Engineer: Which surface does the binder cover? The target is the PadR family transcriptional regulator from Actinomycetes: MDSDRRAQWLRGVLAPCVLALLARRESYGYELARELAAAGLGEIPGGTLYPLLLRLERDHLVESVWREGTTGPARKYYRATTAGRRALRELTADWEVFSRGVASILGKGQA

The starting design is an 85-residue minibinder: DPFERFAETLKDPELAFRAYSLIDYFEHRKRKYEATGDPSLLSPAFFERIFRELRRIKEEAPPEERPLAEEVLRALEEARRRANQ

Computed backbone of the complex, before any changes:
Amino acid sequence: MDSDRRAQWLRGVLAPCVLALLARRESYGYELARELAAAGLGEIPGGTLYPLLLRLERDHLVESVWREGTTGPARKYYRATTAGRRALRELTADWEVFSRGVASILGKGQA
Amino acid sequence: DPFERFAETLKDPELAFRAYSLIDYFEHRKRKYEATGDPSLLSPAFFERIFRELRRIKEEAPPEERPLAEEVLRALEEARRRANQ
């Protein structure tokens, strides 16, 4: 897939994807970036993913804790809140309707 | 802020996340220090950890990104001096 096209398409769905990953288990930024890449969404720049995580926390959809215990700096771990899980359910339902509509139209162009 | 500018210029996603984590960690400790007055939160050991990680990020970065890392190192040294007063 063209990387510019992938970035355009991700702008609307990256937040639900990140929230879904954090609803499954707590995680940190680089681990999230690796999981998104493994799902075929491409390499997500830190300059994109980090402000998104801050925004989700500011909106109370995720929360964070600092974990120390190494010689390096502490690592910030995120997890979905109750409000975040509720928002995720709504976003997922909306995406299912929207994506079916897109797929229907694109399928007509194939005929 | 030179630290945020540096983090934004890093193309390697692992380095970028390490830089953002370092900024966030510094701001976390600074806010706790401002709230409690506990001098151990901005101790020499704390700054040594920050300097060590930033130097590692610089050495792993492409040469063209390193001058901005030097800017950040100078800014952090000034912060350390203020904390020792």

Analyst: It covers a helical patch around the target's Tyr30, Gly46 and Tyr50, strands carrying Trp66 and Lys76, and a loop containing Pro73, mostly with its second helix. All structures and binding outcomes here are computed estimates, untested by experiment.

Engineer: Does F17K tend to improve or spoil binding?

Analyst: It is predicted to spoil it. The binder's Phe17, on helix 2, rests against the target's Gly29, Tyr30, Ala33, Gly46 and Leu49. The lysine variant has no reliable placement, plausibly because a charge suits that largely nonpolar patch poorly. The starting design remains the incumbent, our best so far.

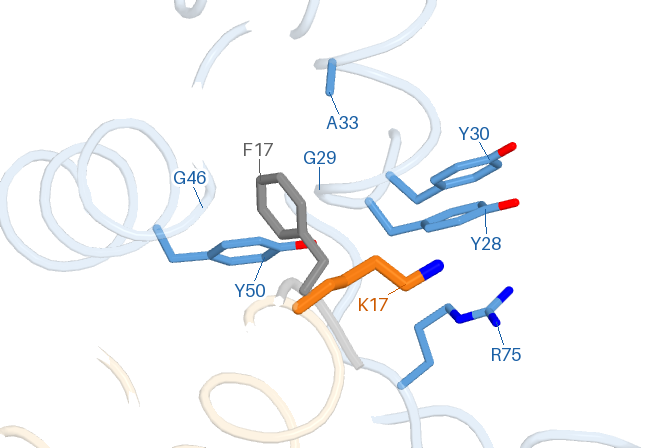
F17K is shown with the old side chain gray, the new one orange, and target residues including Tyr30 and Gly46 blue. Each close-up shows one of several predicted models, with close polar atoms joined by dashes; a bond that most other predictions lack is treated as absent in the text.

Engineer: Does the D24M variant bind more tightly than the incumbent?

Analyst: No, about as tightly in the predictions, so it isn't adopted. The binder's Asp24 hydrogen-bonds to target Tyr50, forms a salt bridge with Lys76 and touches Trp66. Methionine touches all three without the polar bonds, so nonpolar contact may compensate. Elsewhere, binder Phe17 gains target Pro45 and Tyr50, while binder Leu22 loses target Pro73.

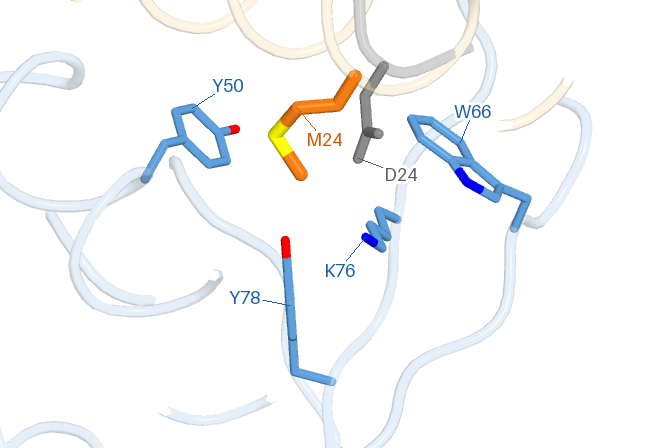
D24M is shown beside target Tyr50, Trp66, Lys76 and Tyr78.

Engineer: Should the variant with E14I and Y25F bind worse than the incumbent?

Analyst: Yes, it is expected to. In the incumbent, binder Glu14 lies against target Tyr30, and binder Tyr25 against target Trp66, Pro73 and Ala74. The variant removes a charge and a hydroxyl, but its binding geometry is uncertain and neither loss can be singled out.

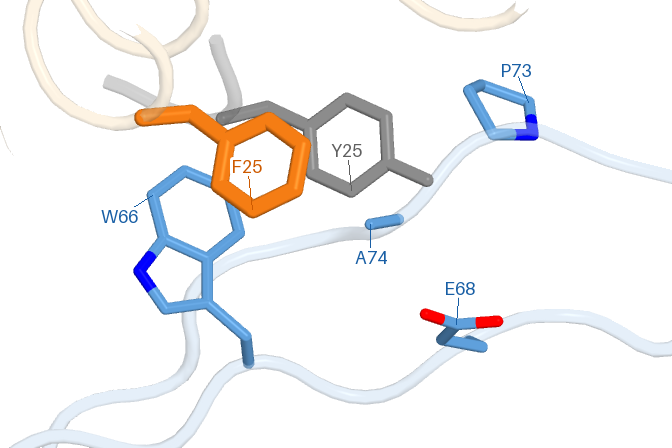
Y25F is shown near target Trp66, Pro73 and Ala74.

Engineer: Would E14I with F17D be preferred over the incumbent?

Analyst: No, the incumbent is predicted to bind better, and the variant finds no convincing fit. Aspartate puts a short, charged side chain where the binder's ring meets target Tyr30 and Leu49. That is probably costly, though E14I may contribute.

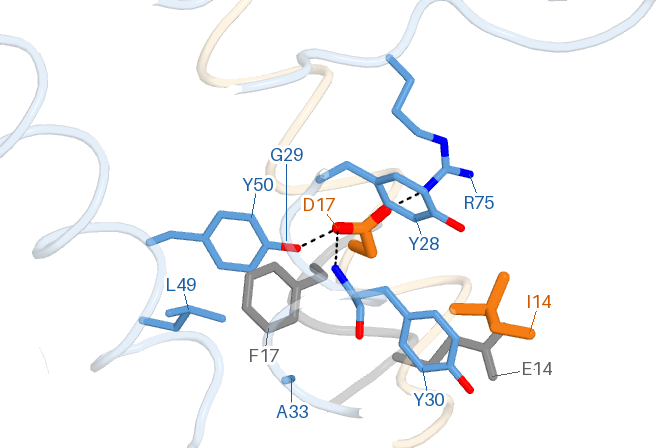
F17D and E14I appear with target Tyr30, Ala33 and Leu49.

Engineer: Does L22T with Y25R improve binding, or is it a liability?

Analyst: It's a predicted liability. Binder Leu22 and Tyr25 both lean on target Pro73, and proline pairs well with nonpolar and aromatic groups. Polar replacements may weaken that contact, but there is no dependable complex to confirm it.

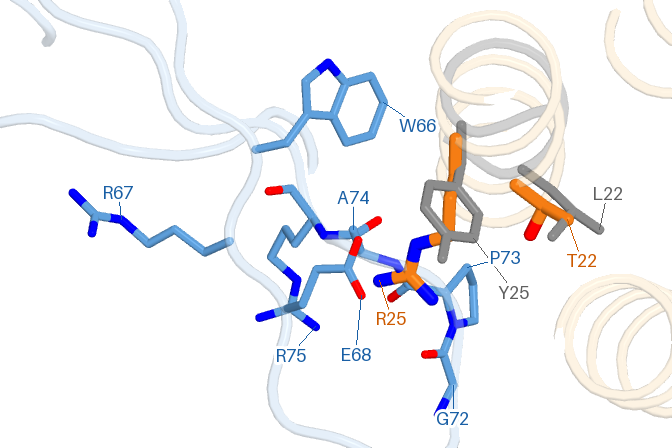
Y25R and L22T are overlaid on the incumbent's pose near target Trp66, Pro73 and Ala74.

Engineer: I'm tempted to drop F17R. Would that mean missing a better binder?

Analyst: No, drop it; computed binding declines, and the placement becomes uncertain. Like lysine, arginine is long but charged, and seems a poor substitute for a phenyl ring against target Ala33 and Leu49.

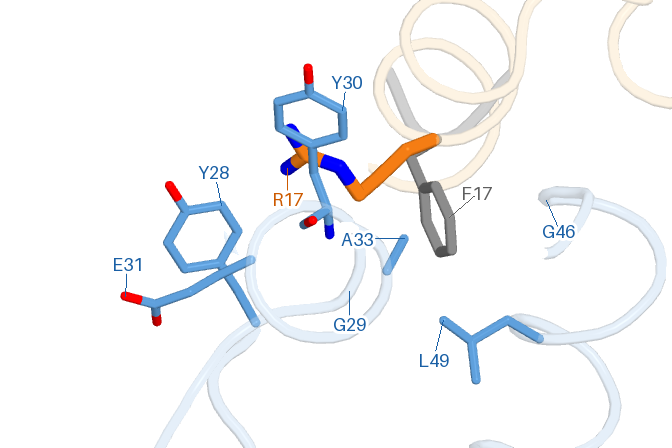
F17R is overlaid on the incumbent's pose beside target Tyr30, Ala33 and Leu49.

Engineer: Do P13M and D24F together tend to help or spoil binding?

Analyst: They spoil it in the predictions, leaving no trustworthy arrangement. Binder Pro13 only grazes target Tyr30, while binder Asp24 bonds to target Tyr50 and Lys76. Since D24M gives up those bonds without evident cost, the rigid ring or the loss of proline is a likelier cause.

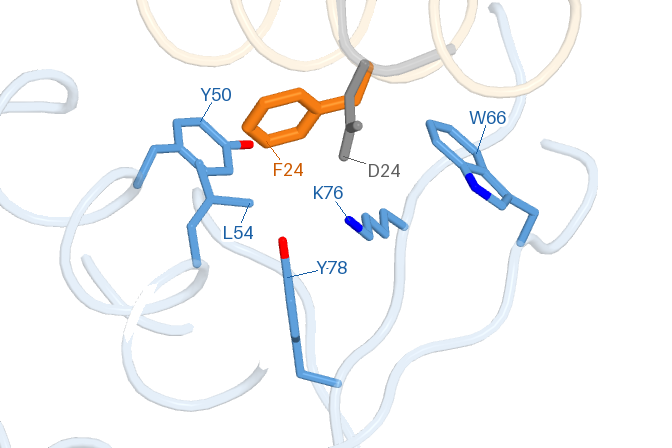
D24F is shown among target Tyr50, Leu54, Trp66 and Lys76.

Engineer: Does H28R bind more tightly than the incumbent?

Analyst: No, less tightly, as modelled. The binder's His28, further along helix 2, sits against target Trp66. Arginine can also stack on tryptophan, but this variant cannot be placed reliably, so the contacts leave the decline unexplained.

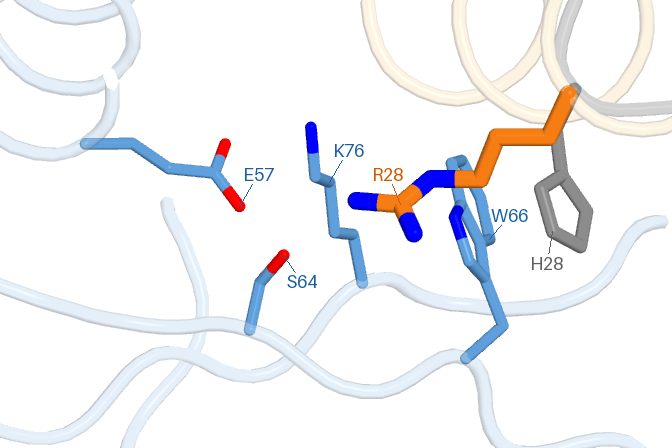
H28R is overlaid on the incumbent's pose near target Glu57, Trp66 and Lys76.

Engineer: Should D24P bind worse than the incumbent?

Analyst: Yes, the prediction is worse, with no settled binding mode. Besides giving up aspartate's bonds to target Tyr50 and Lys76, proline lacks the backbone hydrogen a helix needs, so it probably distorts the binder's main contact helix.

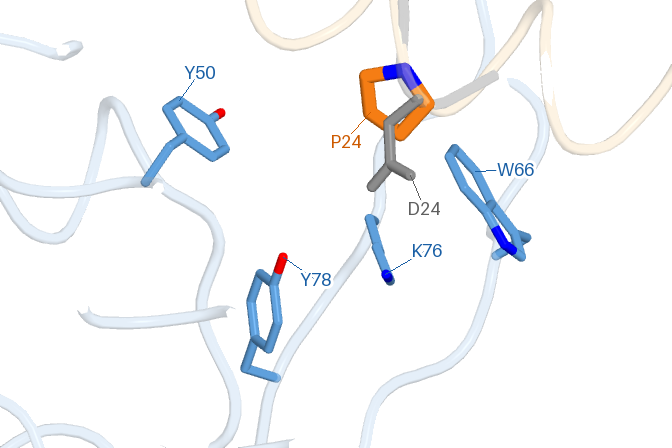
D24P appears with target Tyr50, Trp66 and Lys76.

Engineer: Would L22F with E53R be preferred for engaging the target?

Analyst: No, the incumbent has better predicted binding. Binder Leu22 and Glu53, the latter on helix 3, both touch target Pro73. Added bulk or reversed charge might disturb the fit at that loop, but the variant's position is too uncertain to say.

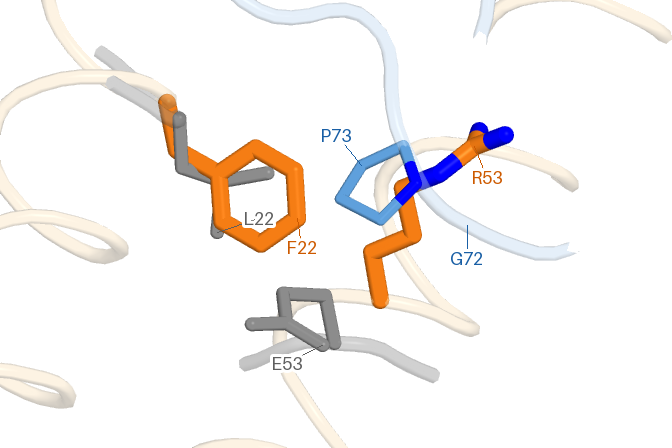
E53R and L22F are shown by target Gly72 and Pro73.

Engineer: Is E14R with F17M an improvement or a liability?

Analyst: A computed liability, without a credible docked structure. Both original binder residues contact target Tyr30. Methionine stays nonpolar but lacks a flat ring, which may matter, although the charge reversal at position 14 clouds that reading.

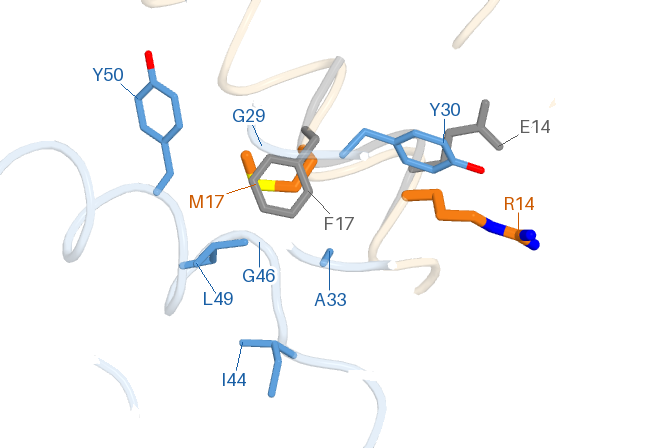
F17M and E14R appear near target Tyr30, Ala33 and Leu49.

Engineer: Would dropping F17V mean missing a better binder?

Analyst: No, predicted binding declines and the fit is unresolved. Valine is nonpolar, but probably too short to span the target from Tyr30 to Leu49, and its branching is less favorable in a helix. Hydrophobicity alone seems insufficient.

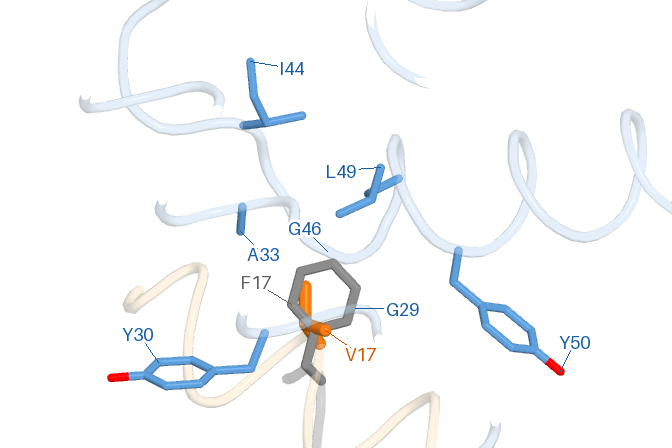
F17V is shown with target Tyr30, Gly46 and Leu49.

Engineer: Does F17W with H28F tend to improve or spoil binding?

Analyst: It is predicted to improve it, and this variant becomes the incumbent. Binder Trp17 keeps target Gly29, Tyr30, Gly46 and Leu49, loses Ala33, and reaches Tyr50 and Leu53. Binder Phe28 meets target Trp66 as histidine does, while binder Tyr20 loses its packing against target Gly47. The larger ring may fill the helical patch better, and phenylalanine offers Trp66 a less polar partner, but neither mutation can take sole credit.

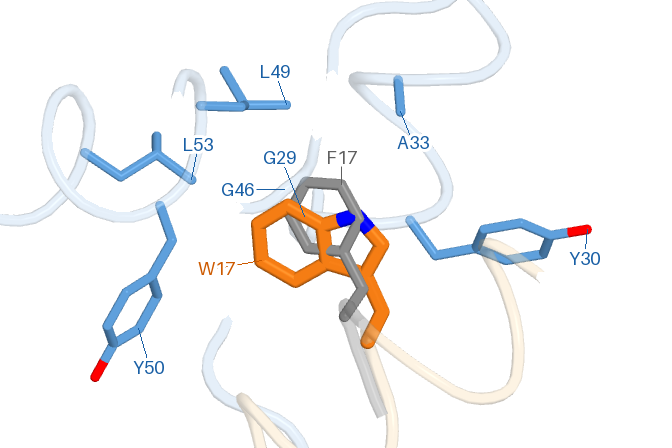
F17W is shown among target Tyr30, Leu49, Tyr50 and Leu53.

Engineer: Does W17D with Y20I bind more tightly than this new incumbent?

Analyst: No, far less tightly by prediction, and with no clear placement. It removes the tryptophan along with binder Tyr20, which touches target Gly46 and Tyr50 and hydrogen-bonds to the Gly47 backbone. Glycines leave room for broad rings to lie close, and these smaller replacements probably leave that surface poorly covered.

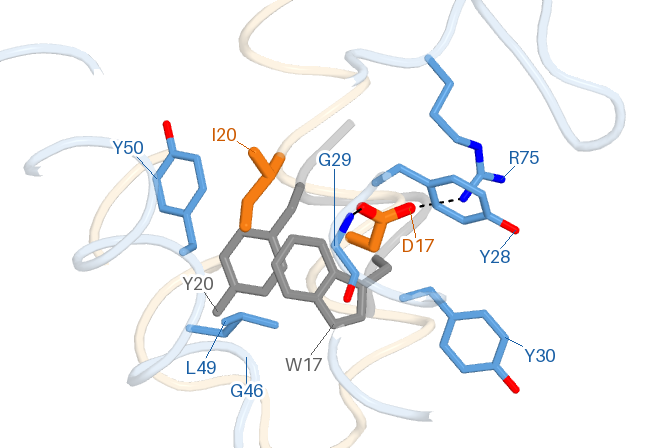
W17D and Y20I appear beside target Tyr30, Gly46 and Tyr50.

Engineer: Should S21N bind worse than the incumbent?

Analyst: No, it is expected to bind far better, so it is carried forward. Binder Ser21, midway along helix 2, only brushes target Trp66, Ala74 and Arg75. Asparagine contacts target Tyr28 and hydrogen-bonds to the backbone of Ala74 and Lys76. Its amide reaches farther and can both donate and accept, which likely anchors the helix to the target's main chain. Binder Tyr25 also shifts from target Ala74 to Pro73.

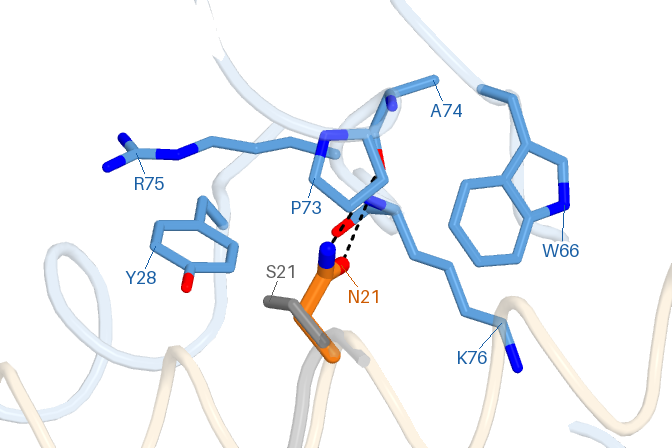
S21N is shown with target Tyr28, Ala74, Arg75 and Lys76.

Engineer: Would R18M be preferred over the incumbent carrying Asn21?

Analyst: No, the incumbent binds better in the predictions, so Arg18 stays. That binder residue makes a backbone hydrogen bond to target Tyr28, whereas methionine has no persistent target contact. Binder Trp17 also loses its backbone hydrogen bond to Tyr28, and binder Asn21 its contact with that tyrosine. This suggests a small shift in how the helix sits.

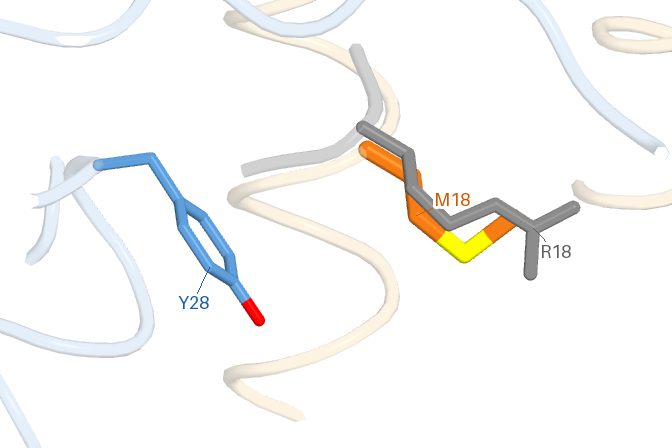
R18M is shown next to target Tyr28.

Engineer: Does E4L with D24E improve binding, or is it a liability?

Analyst: It improves predicted binding, and both mutations are kept. Binder Glu4, on helix 1, has no lasting target contact, but leucine reaches target Tyr50. Binder Glu24 retains the hydrogen bond to target Tyr50, the salt bridge with Lys76 and the contact with Trp66, although it approaches the like-charged Glu57. Binder Asn21 also gains target Arg75. Extra nonpolar cover on Tyr50 may explain the gain, but the two mutations' effects aren't separated.

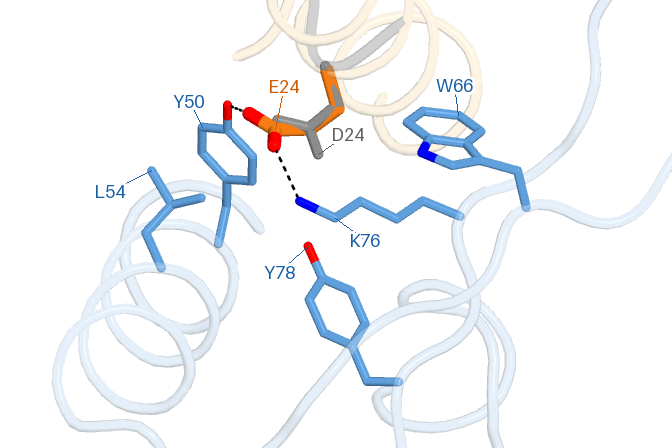
D24E appears among target Tyr50, Trp66 and Lys76.

Engineer: Which design is best overall?

Analyst: The one carrying E4L, F17W, S21N, D24E and H28F, predicted to bind far better than the start, with a confidently modelled interface: DPFLRFAETLKDPELAWRAYNLIEYFEFRKRKYEATGDPSLLSPAFFERIFRELRRIKEEAPPEERPLAEEVLRALEEARRRANQ

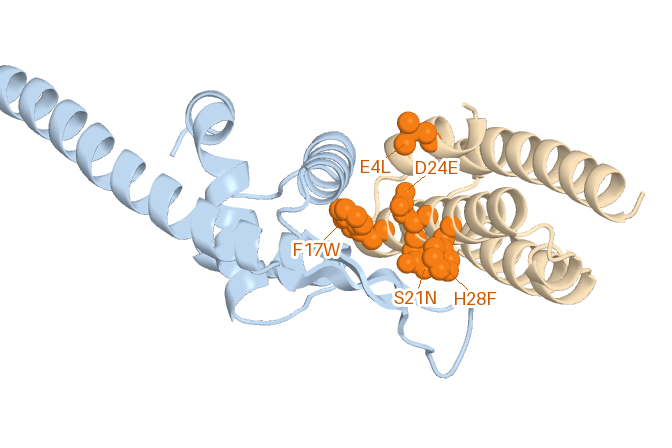
The whole final complex shows the target in pale blue, the binder in pale orange, and side chains that differ from the start as orange spheres.

Engineer: So what does this target want from a binder?

Analyst: The predictions favor a helix that combines aromatic packing with hydrogen bonds to the target's backbone. The clearest single gain is asparagine at binder position 21, bonding to target Ala74 and Lys76. They also favor a large aromatic at binder position 17 for the patch around target Tyr30 and Leu49, with binder Tyr20 alongside and Arg18 retained.

At binder position 24, an acidic side chain links target Tyr50 and Lys76, though methionine does about as well as aspartate. Binder Glu24 with Leu4, like Phe28 with Trp17, is supported only as a pair. The favored design keeps rings at positions 25 and 28 against target Trp66, and leucine at 22 against target Pro73.

On the binder, the predictions argue against charged or small residues at 17, proline at 24, arginine at 28 and methionine at 18, and against making 22 and 25 more polar together.